User: Here are the two chains I'm asking about. The target is a protein of the GYD domain superfamily from an unclassified Chloroflexota bacterium; the sequence may be just one domain of it.
Target: MAIYILLGTLTDEGAENLRVNPDWIGELNRDLEVMGVKMLSQYAVLGPYDIVSLIEAPDNKSVIRVSTELTLRGSLKITTLPAMPIEEYLATLR
The binder is a nanobody, numbered straight along its chain.
Starting binder: EVQLVESGGGLVQAGGSLRLSCAASGFTVSSYSLYWYRQAPGKEREWVAAILSDGYINYADSVKGRFTISRDNSKNTVYLQMNSLKPEDTAVYYCNVKGPLGGGRSINYWGQGTQVTVSS
Where do they meet?

Reply: On a largely helical face of the target, where greasy Val34, Met35 and Leu72 sit among charged Asp31, Arg65, Glu69 and Arg73. In the starting model, the binder's CDR2 covers Met35 and Arg65 with Leu52 and Tyr56, while its Asp54 forms a salt bridge with Arg65. CDR1 offers Tyr35 to Val34 and Ser33 to Glu69. CDR3 reaches Asp31 through Lys98, Leu72 through Pro100 and Arg73 through Ser106. Structures and verdicts alike are a prediction model's opinion of the interface, not laboratory results.

User: Let the starting binder be the reference. What does Leu52→Tyr do in CDR2?

Reply: Leu52 lies against the target's Met35 and Arg65. The mutation is predicted to be very harmful, so the reference stays as it is. The model finds no reliable placement for this mutant, so there are no new contacts to read. Perhaps the polar hydroxyl that tyrosine brings is unwelcome at this largely greasy contact.

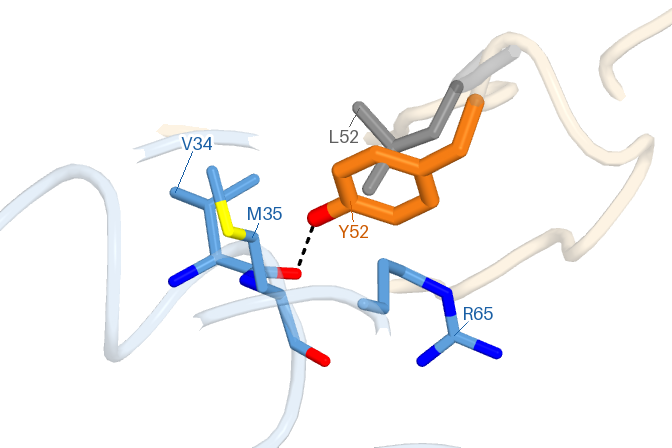
Close-up of Leu52→Tyr, with the old side chain in gray, the new one in orange and the target's Val34, Met35 and Arg65 in blue. Here and below, any dashes link polar atoms that lie close in one sampled model; the text counts only contacts that most of the models share.

User: And Ser33→Asn + Tyr56→Gln + Ser106→Ile, which touches all three CDRs?

Reply: In the reference, Ser33 hydrogen-bonds to the target's Glu69, Tyr56 covers Met35 and Arg65, and Ser106 rests on Arg73. By the model, this mutant is far less likely to bind, and the reference is kept. Its pose is too uncertain to show what replaces those contacts. Glutamine lacks tyrosine's aromatic ring, which may matter, but the three mutations can't be separated.

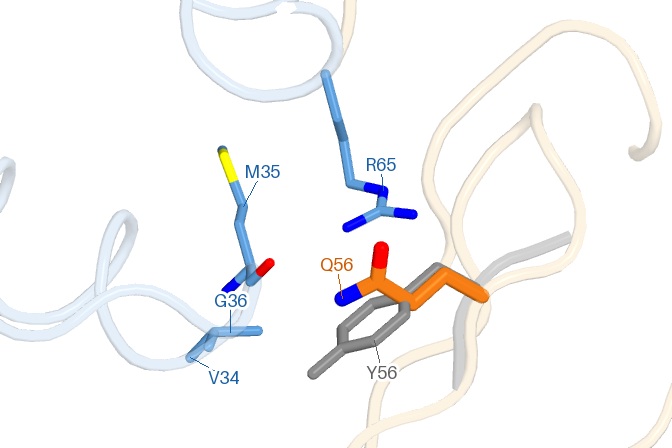
Close-up of Tyr56→Gln beside the target's Val34, Met35, Gly36 and Arg65.

User: Take Ser53→Arg + Asp54→Ser + Pro100→Ile. What is at stake?

Reply: Mostly Asp54, which packs against the target's Arg65 and forms a salt bridge with it. Pro100 sits on Leu72, and Ser53 only grazes Glu69. The modelled interface deteriorates, clearly though not drastically, and the mutant is dropped. No dependable pose emerges. Serine has no charge to offer Arg65, a plausible part of the loss, but the test doesn't isolate it.

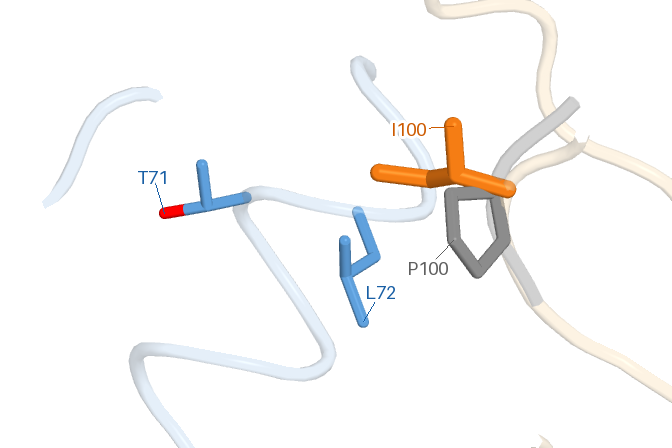
Close-up of Pro100→Ile near the target's Thr71 and Leu72.

User: What about Tyr35→Leu + Leu52→Met + Tyr56→Arg?

Reply: Tyr35 packs against the target's Val34, while Leu52 and Tyr56 share Met35 and Arg65. Together the mutations are predicted to diminish binding severely, so the reference doesn't change. Again the model commits to no pose. One possible contributor is that Arg56 would bring a positive charge towards the target's own Arg65, though any of the three could be to blame.

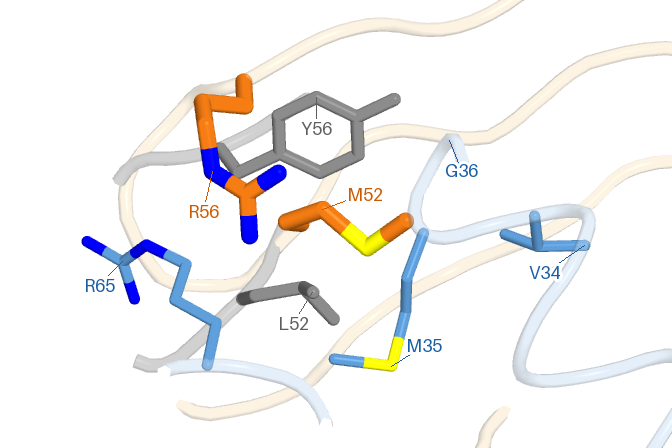
Close-up of Leu52→Met and Tyr56→Arg with the target's Val34, Met35, Gly36 and Arg65.

User: Then look at position 56 alone: Tyr56→Gly?

Reply: That removes the whole side chain lying over the target's Met35 and Arg65. The prediction is strongly unfavourable, and Tyr56 stays. The binder can't be placed with confidence, so no replacement contacts can be named. Since this is a single mutation, the loss belongs to it, probably because glycine has no side chain with which to cover that patch.

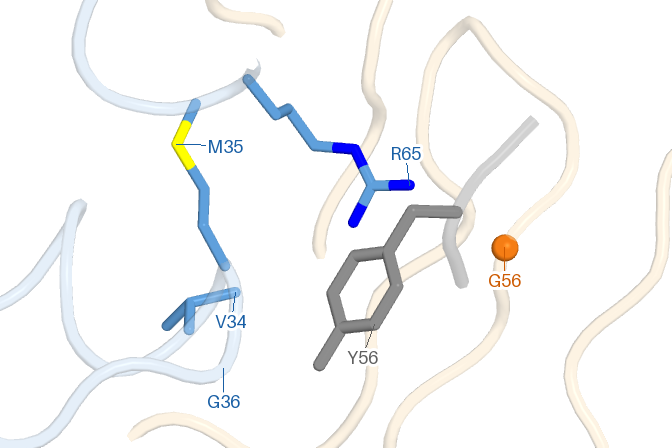
Close-up of Tyr56→Gly at the target's Val34, Met35, Gly36 and Arg65.

User: Asp54→Glu keeps the negative charge. How does it fare?

Reply: Asp54 pairs with the target's Arg65 and packs against it. Even this conservative mutation is predicted to be harmful, by a plain margin rather than a large one, and it isn't adopted. The mutant's contacts can't be read reliably. As the charge is unchanged, glutamate's extra length is the likeliest culprit.

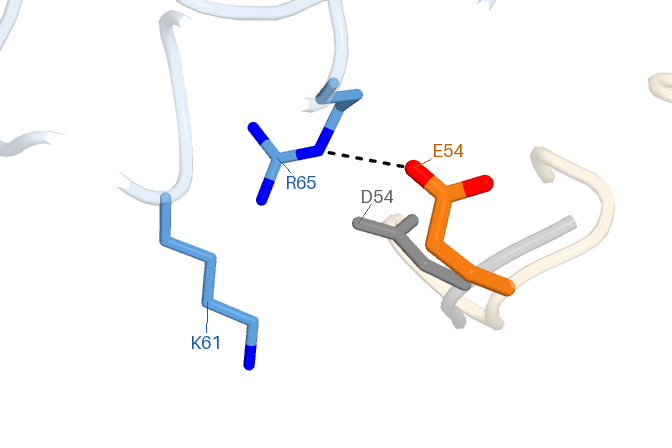
Close-up of Asp54→Glu facing the target's Lys61 and Arg65.

User: Suppose CDR2 and CDR3 get greasier: Ala50→Phe + Leu52→Phe + Arg105→Leu?

Reply: Of the three old residues, only Leu52 makes firm contact, with the target's Met35 and Arg65; Ala50 brushes Val34 and Arg105 brushes Leu72. This mutant is much less likely to bind, by the model, and the reference survives. No trustworthy pose comes out. Two added aromatic rings may be too much bulk here, but that is a guess about a joint change, not a verdict on Phe52.

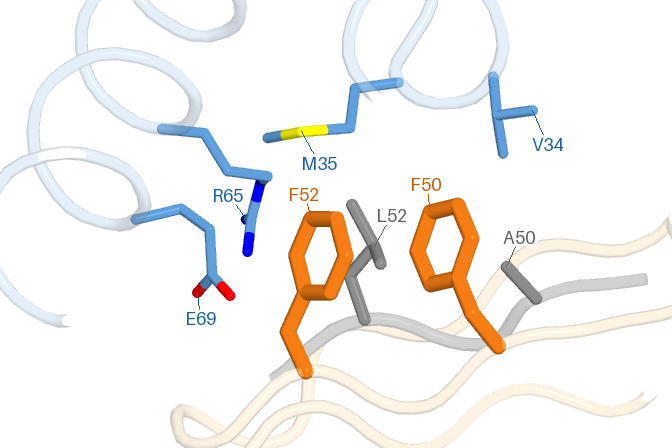
Close-up of Ala50→Phe and Leu52→Phe with the target's Val34, Met35, Arg65 and Glu69.

User: Now Tyr56→Arg by itself?

Reply: The residue being replaced is the same tyrosine over the target's Met35 and Arg65. On its own, the mutation is predicted to be very harmful, so Tyr56 remains. The pose is once more unresolved. The result fits the idea that a positive charge suits a spot beside Arg65 badly, and it shows that this mutation needs no partners to do damage.

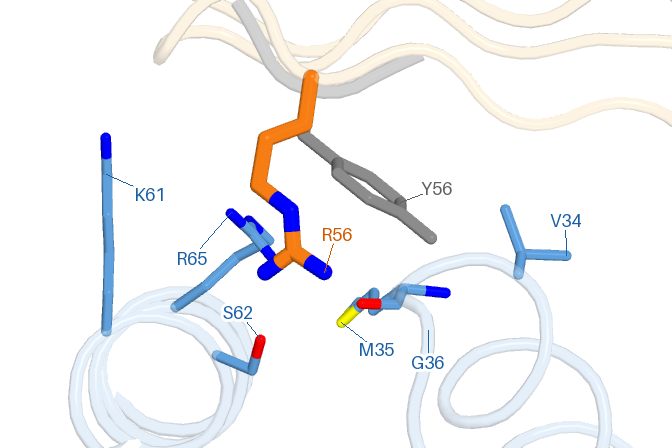
Close-up of Tyr56→Arg amid the target's Val34, Met35, Gly36, Lys61, Ser62 and Arg65.

User: Next, Tyr56→Phe + Pro100→Arg?

Reply: Tyr56 covers the target's Met35 and Arg65, and Pro100 packs on Leu72. The modelled interface improves, and both mutations enter the reference. Phe56 keeps the old contacts and adds Gly36. Arg100 forms a salt bridge with Glu13 and its side chain hydrogen-bonds to the backbone of Leu72. Matching a positive charge to Glu13 probably helps, but the pair shares the credit.

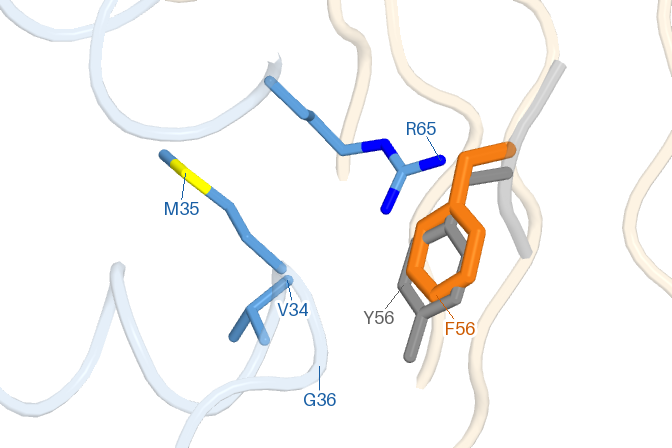
Close-up of Tyr56→Phe with the target's Val34, Met35, Gly36 and Arg65.

User: With Phe56 and Arg100 in place, what does Gly99→Ala do?

Reply: Gly99 only skims the target's Leu72. This small mutation is predicted to boost binding strongly, and Ala99 joins the reference. It now packs on Leu72, as does the binder's Tyr32. Arg100 pairs backbone to backbone with Leu72 and leans on Arg73, while Ser106 gives up its contacts with Glu13 and Arg73. The added methyl group likely gives Leu72 a better greasy partner.

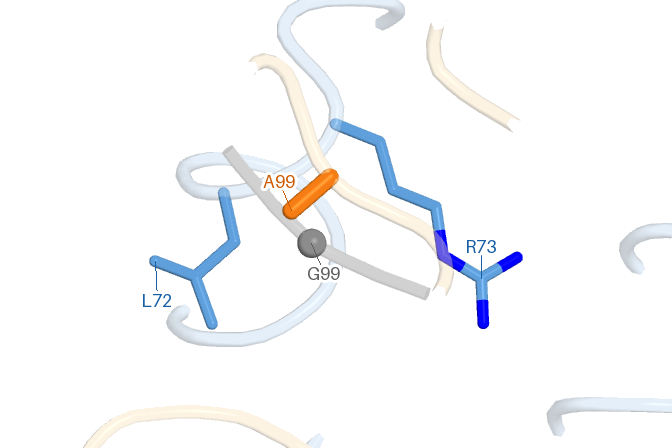
Close-up of Gly99→Ala at the target's Leu72 and Arg73.

User: From there, Ser53→Glu + Ala99→Pro?

Reply: In this reference Ser53 hydrogen-bonds to the target's Glu69, and Ala99 packs on Leu72. The pair is predicted to be badly harmful and is rejected. The binder shifts: Glu53 ends up near Glu69, Pro99 touches nothing steadily, and Tyr32 loses Leu72. Arg100 does gain a salt bridge with Glu69. Two negative charges close together probably hurt, though proline's share is unknown.

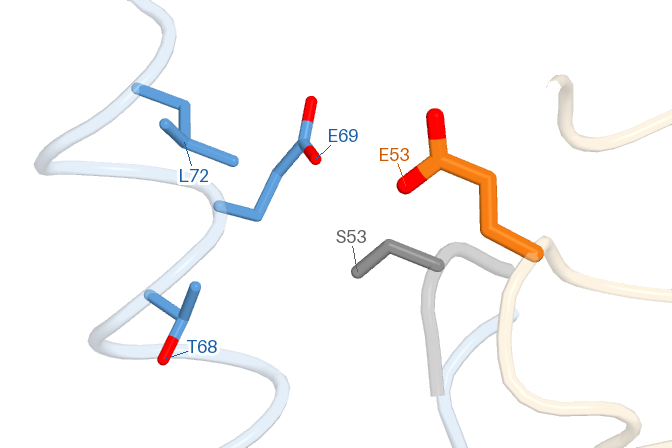
Close-up of Ser53→Glu near the target's Thr68, Glu69 and Leu72.

User: Consider Tyr35→Arg + Leu52→Phe + Ile107→Asp on the same reference.

Reply: Tyr35 packs on the target's Val34 and hydrogen-bonds to Arg73, Leu52 covers Met35 and Arg65, and Ile107 lies against Arg73. The mutant is more likely to bind, by the model, so all three mutations are kept. Arg35 forms salt bridges with Asp31 and Glu69, Asp107 forms one with Arg73, and Phe52 spreads over Val34, Met35, Arg65 and Glu69. In exchange, Lys98 loses its salt bridge with Asp31 and Ser53 its bond to Glu69. The new opposite-charge pairs offer a sensible explanation, but no single mutation can claim the gain.

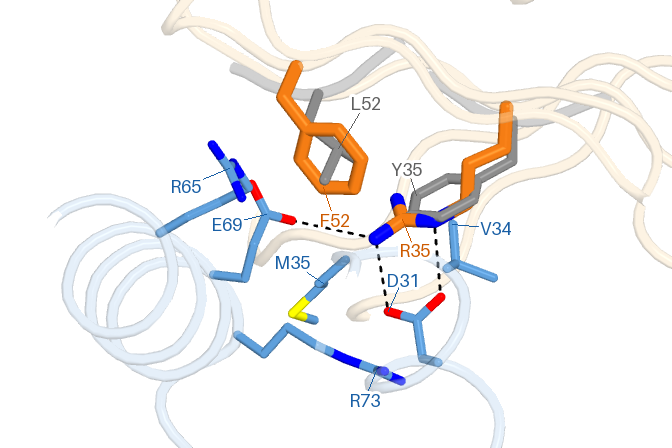
Close-up of Tyr35→Arg and Leu52→Phe among the target's Asp31, Val34, Met35, Arg65, Glu69 and Arg73.

User: Does Phe52→Tyr matter now?

Reply: Phe52 is the residue spread over the target's Val34, Met35, Arg65 and Glu69. Changing it is predicted to diminish binding greatly, and the reference keeps phenylalanine. Tyr52 holds only Met35 and Arg65; nearby, Arg35 loses Asp31 and Phe56 loses Gly36, although Lys98 regains Asp31. The rings are alike, so the added polar hydroxyl is the natural suspect.

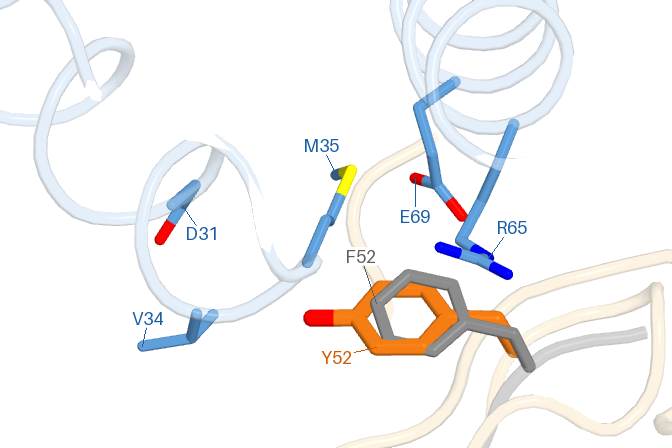
Close-up of Phe52→Tyr with the target's Asp31, Val34, Met35, Arg65 and Glu69.

User: In CDR1, how about Tyr32→Trp?

Reply: Tyr32 packs on the target's Leu72. The prediction turns sharply worse, so Tyr32 stays. Trp32 finds no steady contact, Ser33 loses its hydrogen bond to Glu69, and Arg35 loses its salt bridge there. New salt bridges from Lys98 to Asp31 and Arg100 to Glu69 don't rescue the mutant. Tryptophan may simply be too large for this spot.

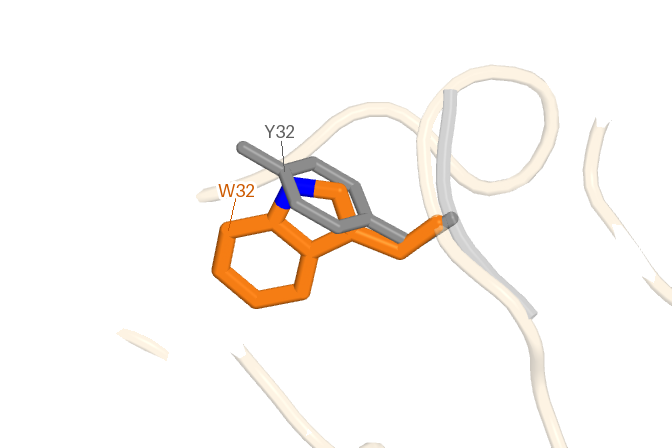
Close-up of Tyr32→Trp, with no target residue near enough to be drawn.

User: Ser31→Arg + Ser53→Thr + Leu101→Phe seems to sit at the margins. Any effect?

Reply: Ser31 just grazes the target's Leu72, and the other two have no steady contact. Even so, the mutant is predicted to be helpful, and all three mutations carry forward. The new residues touch no more than the old ones did. Elsewhere, Asp54 packs on Arg65 again and Asn58 drops a hydrogen bond to the backbone of Glu33. These contacts don't explain the gain.

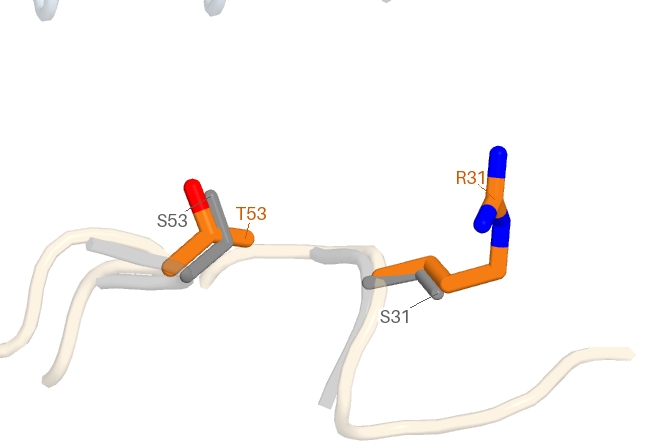
Close-up of Ser31→Arg and Ser53→Thr, with no target residue near enough to be drawn.

User: In that updated reference, what happens with Arg100→Leu?

Reply: Arg100 packs on the target's Glu13, pairs backbone to backbone with Leu72, and uses its side chain to hydrogen-bond to Ser75 and the backbone of Arg73. Replacing it is predicted to be very harmful, so the arginine stays. Leu100 keeps Glu13 and the backbone pairing and packs on Arg73, but both side-chain hydrogen bonds vanish. Leucine can't form them, which probably accounts for much of the loss.

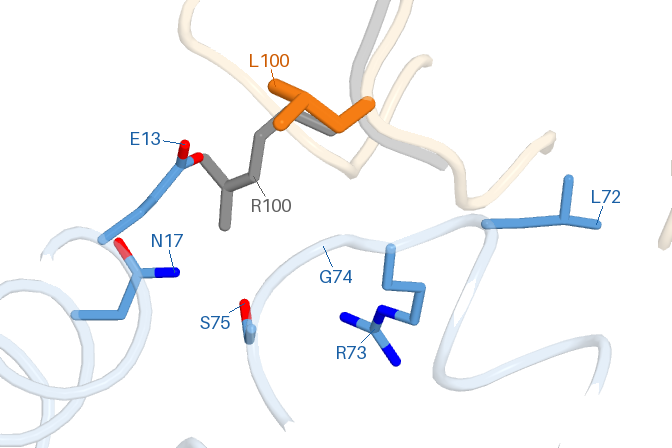
Close-up of Arg100→Leu with the target's Glu13, Asn17, Leu72, Arg73, Gly74 and Ser75.

User: And Arg100→Leu + Asp107→Leu together?

Reply: Besides the Arg100 contacts, this puts at risk Asp107's hydrogen bond to the target's Trp24 and its salt bridge with Arg73. The modelled interface deteriorates badly, and the reference is unchanged. The binder shifts, Leu100 packs only on Leu72, Leu107 has no steady contact, and Arg35 lands near the like-charged Arg73. Losing the charge that answered Arg73 may hurt, but Arg100→Leu is damaging alone, so the second mutation's share is unclear.

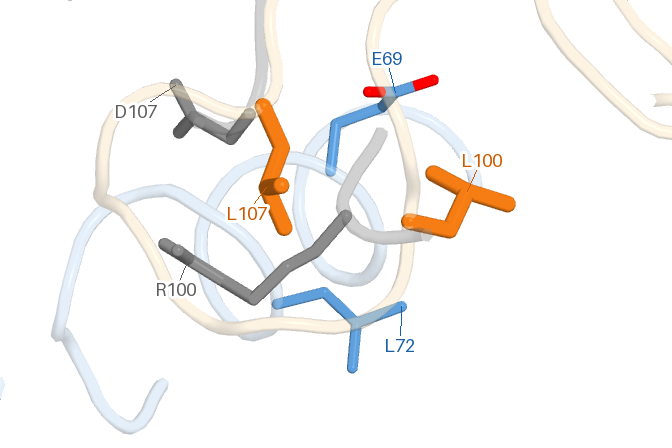
Close-up of Arg100→Leu and Asp107→Leu near the target's Glu69 and Leu72.

User: Which design stands as the overall best?

Reply: The reference that carries Arg31, Arg35, Phe52, Thr53, Phe56, Ala99, Arg100, Phe101 and Asp107. It is predicted to be far better than the starting binder.
Best binder: EVQLVESGGGLVQAGGSLRLSCAASGFTVSRYSLRWYRQAPGKEREWVAAIFTDGFINYADSVKGRFTISRDNSKNTVYLQMNSLKPEDTAVYYCNVKARFGGGRSDNYWGQGTQVTVSS

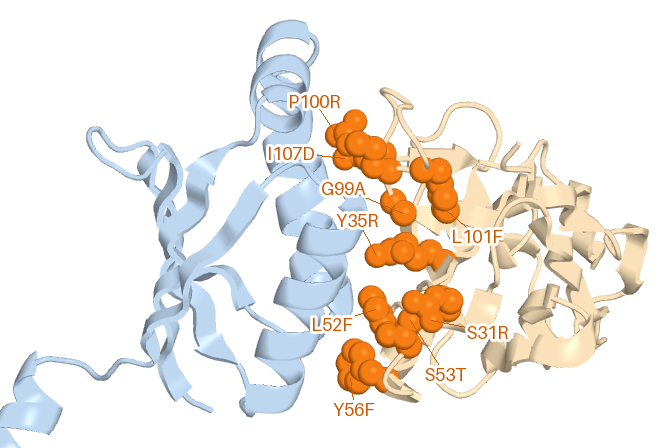
The whole complex, with the target in pale blue, the binder in pale orange and the side chains that differ from the start as orange spheres.

User: So what does this target want from a binder?

Reply: The predictions favor a flat aromatic at 56 over Met35, Gly36 and Arg65: glycine and arginine each fail there alone, while phenylalanine's gain is shared with Arg100. At 52 they favor a greasy side chain and twice reject tyrosine; phenylalanine does well in the later reference, though it arrived with partners. Position 54 wants a short negative side chain for Arg65, since glutamate is worse.

Around Leu72, Ala99 clearly beats glycine, and Tyr32 beats tryptophan. Arg100 is preferred to leucine for its polar reach to Ser75 and the backbone of Arg73. Arg35, facing Asp31 and Glu69, and Asp107, facing Arg73, look well matched in charge, but their gains came in company.

What to avoid is a positive charge at 56 beside Arg65, extra bulk at 32 and, more tentatively, a negative charge at 53 near Glu69. The help from Arg31, Thr53 and Phe101 remains unexplained, so it makes a poor general rule.